Mutating a nanobody against a plasmid stabilization protein

The binder covers a surface made of the target's N-terminal strand and two helical stretches, where acidic side chains lie among hydrophobic and aromatic ones. The target is a plasmid stabilization protein from Azospirillaceae, possibly one domain of it, and the binder is a 124-residue nanobody. Every structure and outcome here is computed, and none comes from a binding measurement.

Target sequence: MNYSVAPLVLDDLDEIYAYVEDIEDENGADVVIDDLYNAFAKISSSPGMGHRRQDLTDHDVFFWTALKRYAVVYRKTSPIAIVRVIPWRRMEPVLLTAAGGFRI

Starting nanobody: QVQLVESGGGLVQPGGSLRLSCAASGFNVRFYVMAWFRQAPGKEREGVSWLSAGGDDTTYVDSVKDRFTISRHNANNTVYLQMNMLKPEDTAIYYCAALASYYGIRSADAYDYWGQGTQVTVSS

Computed backbone of the complex, before any changes:
Amino acid sequence: MNYSVAPLVLDDLDEIYAYVEDIEDENGADVVIDDLYNAFAKISSSPGMGHRRQDLTDHDVFFWTALKRYAVVYRKTSPIAIVRVIPWRRMEPVLLTAAGGFRI
Amino acid sequence: QVQLVESGGGLVQPGGSLRLSCAASGFNVRFYVMAWFRQAPGKEREGVSWLSAGGDDTTYVDSVKDRFTISRHNANNTVYLQMNMLKPEDTAIYYCAALASYYGIRSADAYDYWGQGTQVTVSS
């Protein structure tokens, strides 16, 4: 499995970790992060699993739902590039623009 | 400010044990591939052990397999290398390294951050 991780994803993961640690505990947060990295590996092996969301962005990215609540946003490059991890409940188009938080 | 600081090196007899620590600051070790490399005198730096980001997947070169164990303690942001049954050929400077991507993990050139190293000497 091969994938790259954009710098902003590290901030996304840190926010997810802090949130889950606060409402559960450190072990719960570790499990969520482990499962997200497992999703990255699965996407790298089967990049066709995700779907476009042209209602959210015109960028050439795909969306995969991890843990029934997180949008893993990626590009089909070589290697696959993970560009964001955003809870669906917080999803909005501004998060998917160069001005709003990521470089594609 | 990103920093990796190795400790726990020293002089040990053949068959002995050491535990190396790599304390990280400025980033979370759980979000990086964490690795130990070593460099013996007159040789190139070589990978020893790798720990996946987010999980407990570990990899070892054959020469240290079943003798060395890499681990991570997330609460103190520290990675460890437990070294058992040490041999004179394990003598080297041991370096901790971090990589944000799961791409080229065995190549030293891929790594984003490096510690300054800690000397391990296995001698009678």

Numbering runs sequentially along each chain and follows no antibody scheme. All mutations are in the binder, and each variant is built on the current lead and compared with it. The starting design, the first lead, sets its CDR1 and CDR2 loops against the target's helices and CDR3 along the strand.

1. A variant with F to S at position 31, G to Y at 55 and A to M at 100 binds about as well as the current lead: true or false? False; it is predicted to bind far worse and is dropped. In the lead, F31 of CDR1 packs against target L13, D14 and I33, the backbone of G55 in CDR2 hydrogen-bonds to target D34, and A100 of CDR3 grazes target V5 and L10. The variant has no reliable modelled position. Serine probably leaves a hydrophobic patch uncovered, while the two larger residues may crowd the interface.

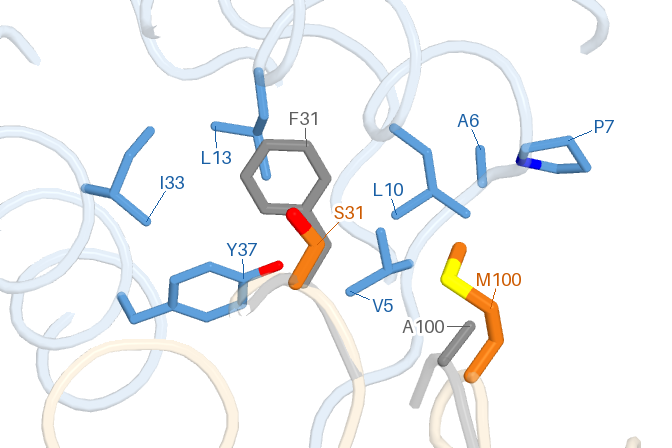
F to S at 31 and A to M at 100, overlaid on the earlier pose near target V5, L10, L13 and I33, with old side chains gray, new ones orange and target residues blue. In every panel, a dashed line is a polar contact in that particular model; only those that persist from model to model count as bonds in the text.

2. Is the variant with F to K at position 27 and I to T at 105 a stronger binder than the current lead, or a weaker one? Stronger, by prediction, and it becomes the lead. F27 in CDR1 had no lasting contact, whereas K27 forms salt bridges with target D11 and D14 and lies against L10. Binder R30 trades packing on target Y17 for I33 and adds a salt bridge to D34, binder F31 picks up Y17, and binder Y102 loses its hold on target M1 and Y3. Position 105 makes no steady contact either way, so lysine's match to the acidic helix is the likelier cause.

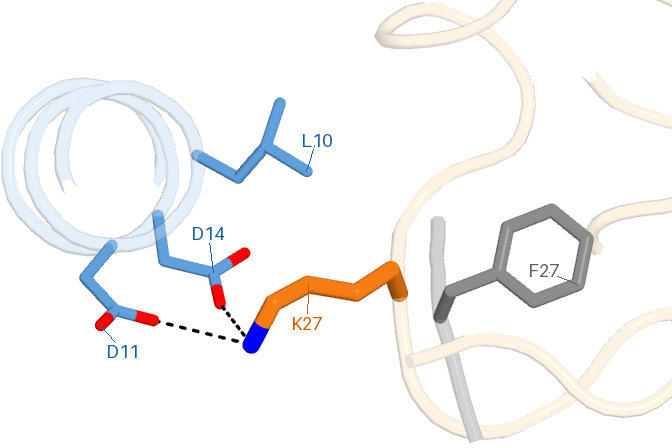
F to K at 27, with target L10, D11 and D14.

3. Are N to H at position 28 and G to N at 54 likely to hurt the interaction? Yes, the predicted loss is large, and the lead stands. N28 in CDR1 only brushes target Y17, and G54 in CDR2 only brushes target D34 and Y37, yet the variant cannot be placed with confidence. Such light contacts do not explain the result; loop shape may be involved.

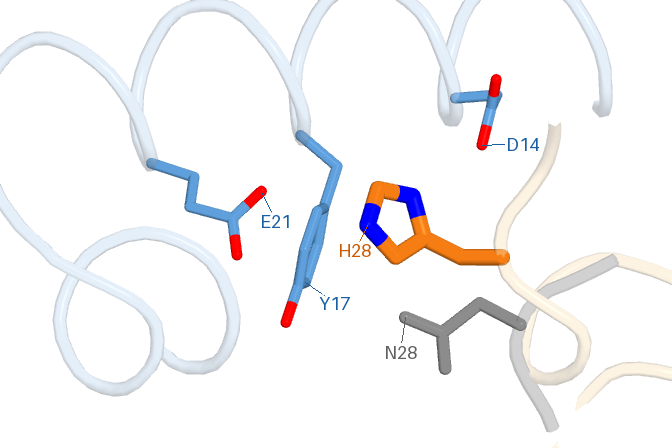
N to H at 28, with target D14, Y17 and E21.

4. What is the net effect of R to E at position 30, F to L at 31 and A to L at 53? A large predicted loss, so none is kept. R30 forms salt bridges with target D30 and D34, F31 covers target L13, D14, Y17 and I33, and A53 in CDR2 rests on target Y37. No dependable complex emerges for the variant. Glutamate would face two like charges, a plausible cause, though both leucines also alter existing packing.

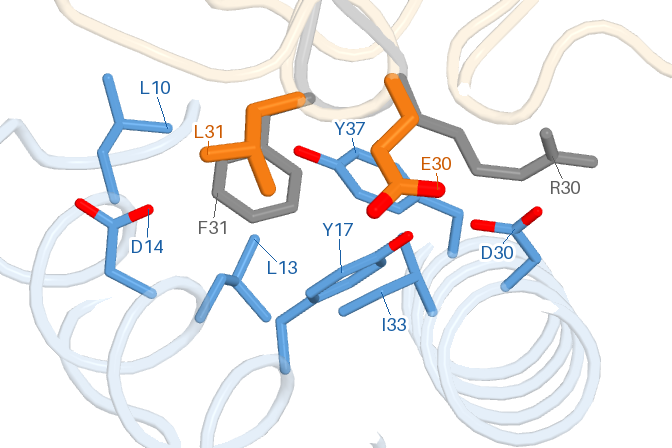
R to E at 30 and F to L at 31, overlaid on the earlier pose near target L13, Y17, D30 and I33.

5. With G to K at position 55 and S to V at 101, binding stays about the same: true or false? False; it is predicted to be much weaker, and the variant is set aside. Both original residues bond through their backbones, G55 to target D34 and S101 in CDR3 to the backbone of target V5. The variant's placement is uncertain. Lysine might seem suited to an aspartate, but a longer or branched side chain could prevent these close backbone approaches.

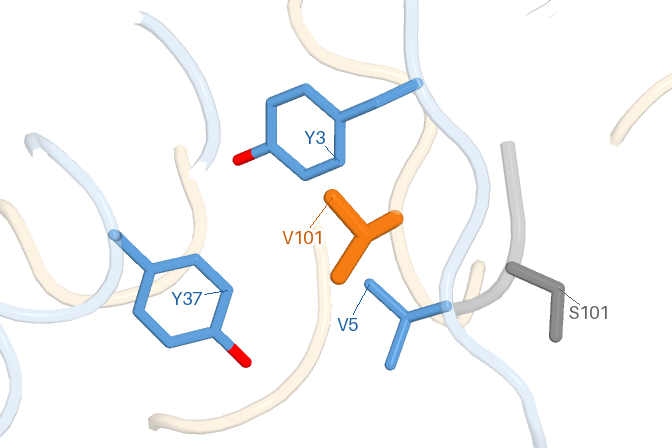
S to V at 101, with target Y3, V5 and Y37.

6. Do G to Y at position 55 and Y to R at 102 make a stronger binder or a weaker one? A far weaker one in the prediction, leaving the lead unchanged. Y102 in CDR3 has only a glancing contact with target Y3, while G55 supplies the bond to target D34. No trustworthy arrangement is found for the variant. Suspicion falls on replacing glycine, which can adopt backbone angles that other residues resist, but arginine may contribute.

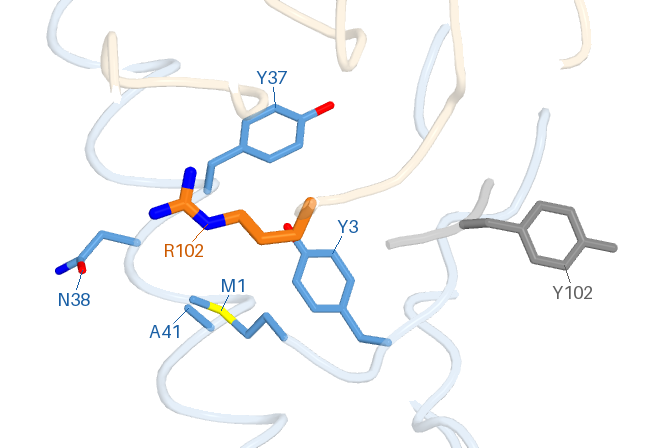
Y to R at 102, overlaid on the earlier pose near target M1, Y3 and Y37.

7. Should R to L at position 30 and Y to W at 103 be expected to harm binding? Yes, severely, and both are discarded. The variant settles into no clear binding position. Leucine could in principle keep R30's packing on target I33, but it cannot pair with target D30 and D34. Y103 in CDR3 merely skims target M1, N2 and Y3, so the missing charge is the more evident explanation.

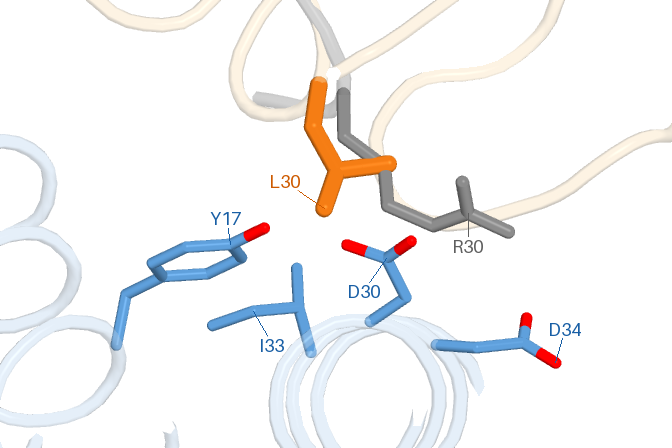
R to L at 30, with target D30, I33 and D34.

8. What happens to binding with Y to S at position 32, G to Y at 55 and Y to H at 103? It is predicted to fall sharply, so the lead holds. Y32 in CDR1 leans on target L10, G55 bonds to target D34, and Y103 lightly meets the target's N-terminus. The modelled complex is too uncertain to show new contacts. Serine probably cannot cover the leucine, and tyrosine again puts a ring where the backbone comes close.

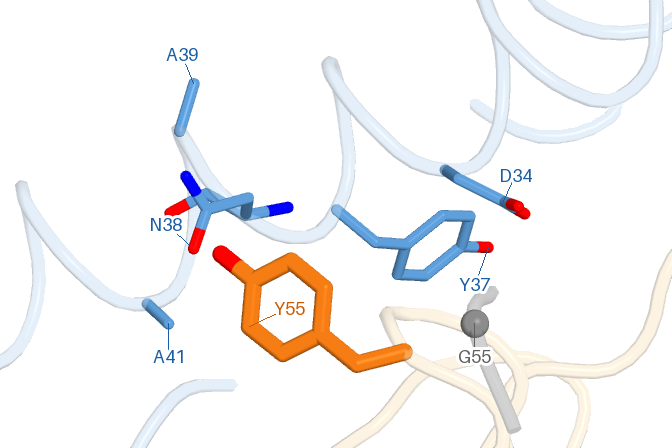
G to Y at 55, overlaid on the earlier pose near target D34, Y37 and N38.

9. A variant with K to S at position 27 and S to G at 101 matches the current lead: true or false? False; its predicted binding is far poorer, and it is not kept. It has no convincing docked position. Serine lacks the charge and reach with which K27 engages target D11 and D14. Glycine could retain S101's backbone bond to target V5, but may make CDR3 too flexible.

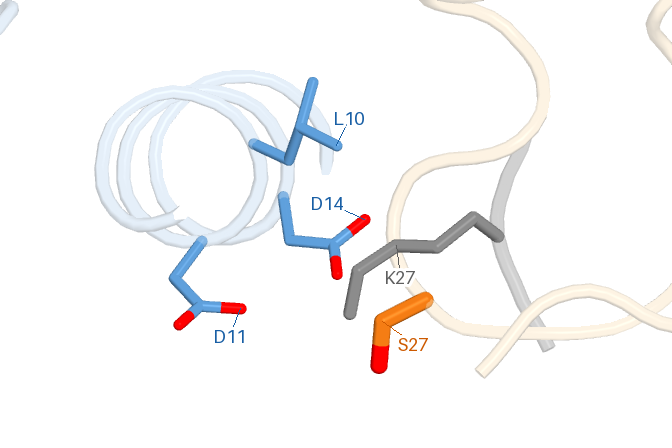
K to S at 27, overlaid on the earlier pose near target L10, D11 and D14.

10. Stronger or weaker: the variant with K to F at position 27, V to I at 29 and Y to F at 32? Much weaker, as modelled, and the lead remains. The variant cannot be positioned reliably. Restoring phenylalanine removes the salt bridges to target D11 and D14. The starting design could be placed without them, however, so the other CDR1 mutations may matter too, even though V29 has no steady contact and F32 keeps the kind of ring that rested on target L10.

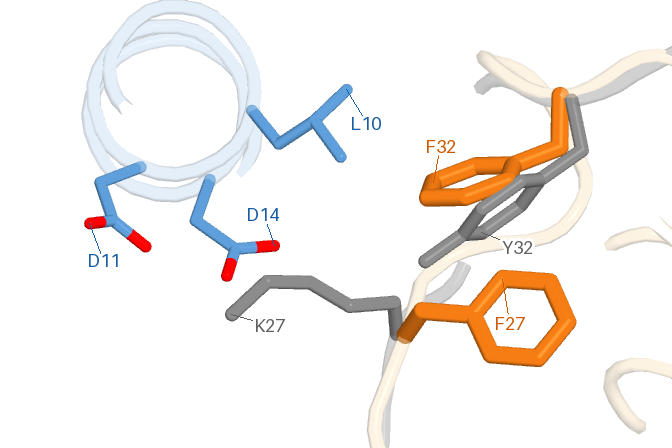
K to F at 27 and Y to F at 32, overlaid on the earlier pose near target L10, D11 and D14.

11. Are R to Y at position 30, F to Y at 31 and Y to F at 102 likely to weaken the interaction? Yes, by a wide predicted margin, and the variant is dropped. No well-defined complex results. Positions 31 and 102 keep their rings, one lying on the target's helices and one just reaching target Y3. The most drastic change is at 30, where neutral tyrosine cannot replace the salt bridges to target D30 and D34.

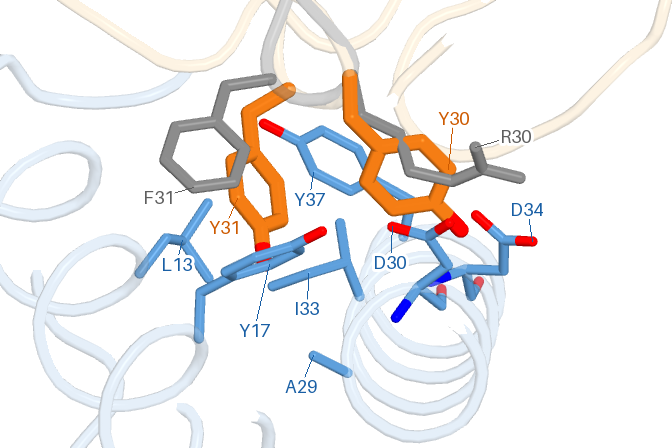
R to Y at 30 and F to Y at 31, overlaid on the earlier pose near target L13, D30, I33 and D34.

12. What is the net effect of A to V at position 53 and G to K at 55? A heavy predicted loss, so neither goes forward. A53 sits against target Y37 and G55 bonds to target D34, but the variant finds no secure placement. Both mutations enlarge CDR2, which suggests that this loop has little spare room against the helix.

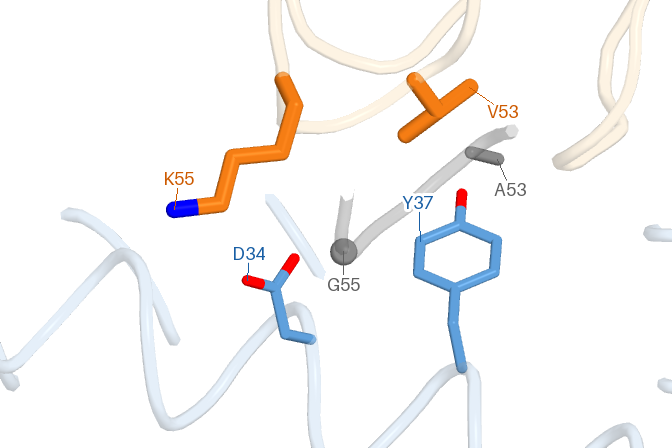
A to V at 53 and G to K at 55, with target D34 and Y37.

13. With Y to N at position 102 and Y to I at 103, the variant binds about as well as the current lead: true or false? False; it is predicted to bind better and takes over as lead. Both tyrosines made only faint contact with the target's N-terminus. N102 now hydrogen-bonds to the backbone of target M1 and Y3 and packs on N2 and Y3, while I103 packs on target N2. A compact amide seems well suited to exposed backbone, although the two mutations are not tested separately.

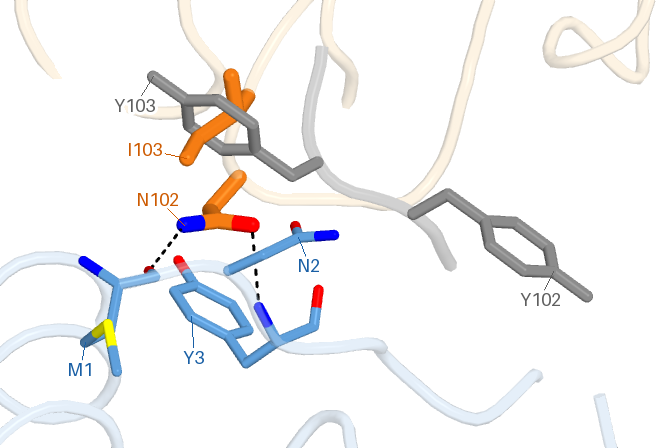
Y to N at 102 and Y to I at 103, with the old binder overlaid on the new pose near target M1, N2 and Y3.

14. Do K to N at position 27 and R to Y at 30 give a stronger binder or a weaker one? A far weaker one is predicted, and the lead is retained. The variant's position on the target is unresolved. It removes both positive charges that paired with target D11, D14, D30 and D34, and neutral polar groups are apparently poor substitutes.

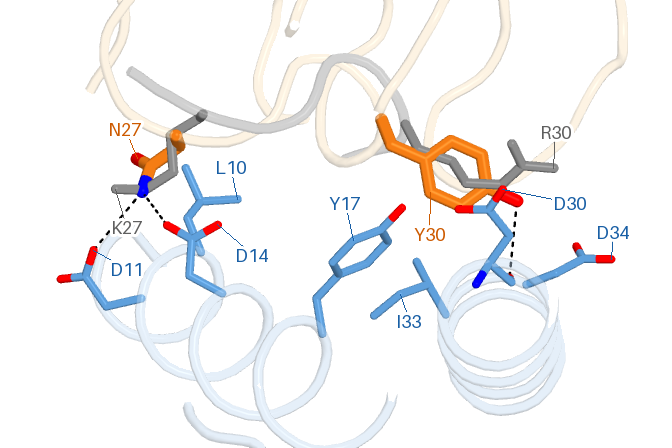
K to N at 27 and R to Y at 30, with target D11, D14, D30 and D34.

15. Are F to Y at position 31, G to R at 104 and R to P at 106 likely to hurt binding? No, they are predicted to help greatly, and all three enter the lead. Y31 keeps the packing on target L13, D14 and I33 and its own backbone bond to Y37, and exchanges contact with Y17 for L10. It also adds hydrogen bonds to target D14 and the backbone of L13 and D14, as a hydroxyl allows. Binder A100 gains a backbone bond to target V5. Positions 104 and 106 make no steady contact before or after, but may reshape CDR3, so the credit cannot go to tyrosine alone. Its presence here does suggest that variant 11 suffered from its other mutations.

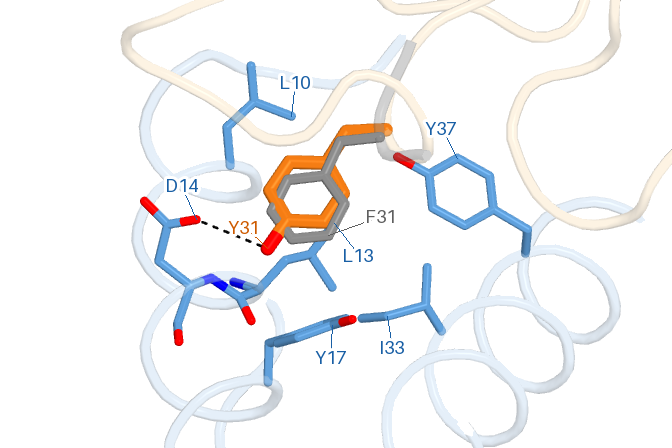
F to Y at 31, with target L10, L13, D14, I33 and Y37.

16. What is the net effect of K to F at position 27 and S to L at 101? A steep predicted loss, and the lead is kept. No credible bound arrangement appears. Phenylalanine forfeits the salt bridges to target D11 and D14, and leucine has no hydroxyl to offer where S101 now hydrogen-bonds to the backbone of target Y3.

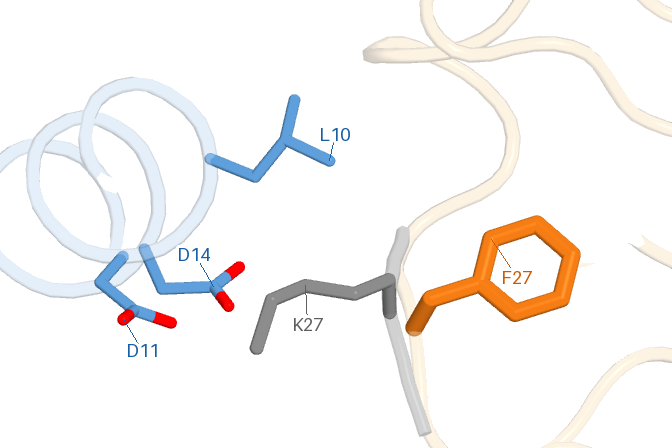
K to F at 27, with target L10, D11 and D14.

17. A variant with R to N at position 30 and S to L at 101 equals the current lead: true or false? False; it is predicted to bind far worse and is dropped. N30 hydrogen-bonds to target D30 but gives up arginine's two salt bridges and its packing on D30 and I33. L101 rests on target S4 instead of bonding to Y3, and the binder's framework residue N74 gains packing on target D30. These new contacts seem too modest to repay the losses.

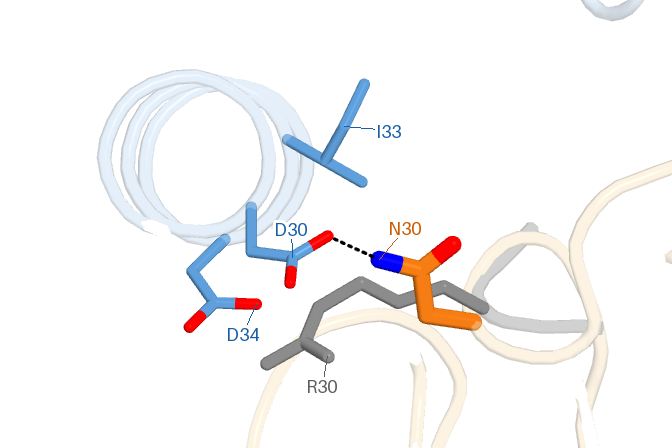
R to N at 30, with target D30, I33 and D34.

18. Is the variant with G to W at position 54 and S to V at 101 stronger or weaker? Far weaker by prediction, so the lead stands. G54 lies just within reach of target D34 and Y37, and S101 bonds to the backbone of target Y3. The variant yields no firm placement. Tryptophan may be too bulky for the gap, and valine removes a polar group beside the strand.

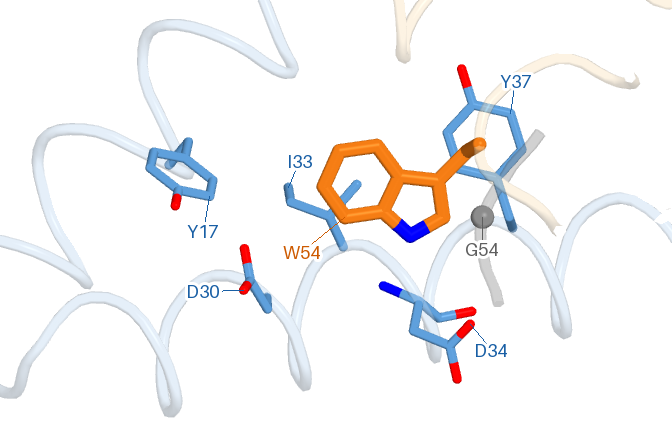
G to W at 54, with target D30, D34 and Y37.

The best design is variant 15, which also carries the mutations of variants 2 and 13. It is predicted to bind far better than the starting design, with a confidently modelled interface.

Final nanobody: QVQLVESGGGLVQPGGSLRLSCAASGKNVRYYVMAWFRQAPGKEREGVSWLSAGGDDTTYVDSVKDRFTISRHNANNTVYLQMNMLKPEDTAIYYCAALASNIRTPSADAYDYWGQGTQVTVSS

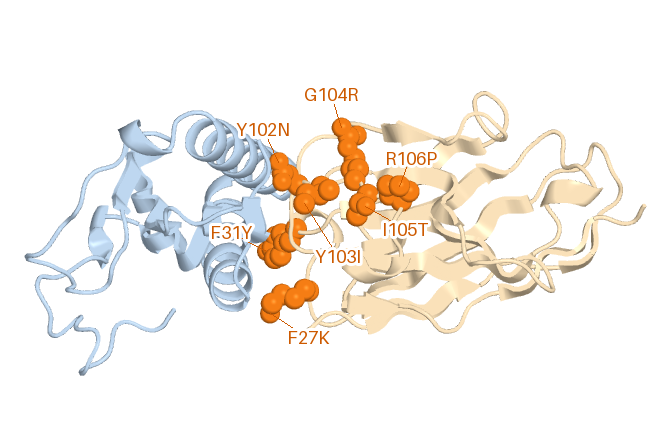
The whole final complex, with the target pale blue, the binder pale orange and side chains that differ from the start as orange spheres.

For this target, the predictions favor long, positively charged side chains in CDR1: K27 for target D11 and D14, and R30 for target D30 and D34. They favor an aromatic ring at binder position 31 over target L13 and I33, with tyrosine adding hydrogen bonds, and binder Y32 against target L10. CDR2 fares best with small residues, A53, G54 and G55, beside target D34 and Y37, while the binder's N74 bonds to target D30. Along the target's strand, binder A100 bonds to the backbone of V5, the small polar S101 and N102 bond to the backbone near the N-terminus, and I103 packs on target N2.

The predictions argue against removing either positive charge from the lead, enlarging the CDR2 residues, or replacing S101. Every variant carries several mutations, so these preferences are inferred from recurring patterns and modelled contacts.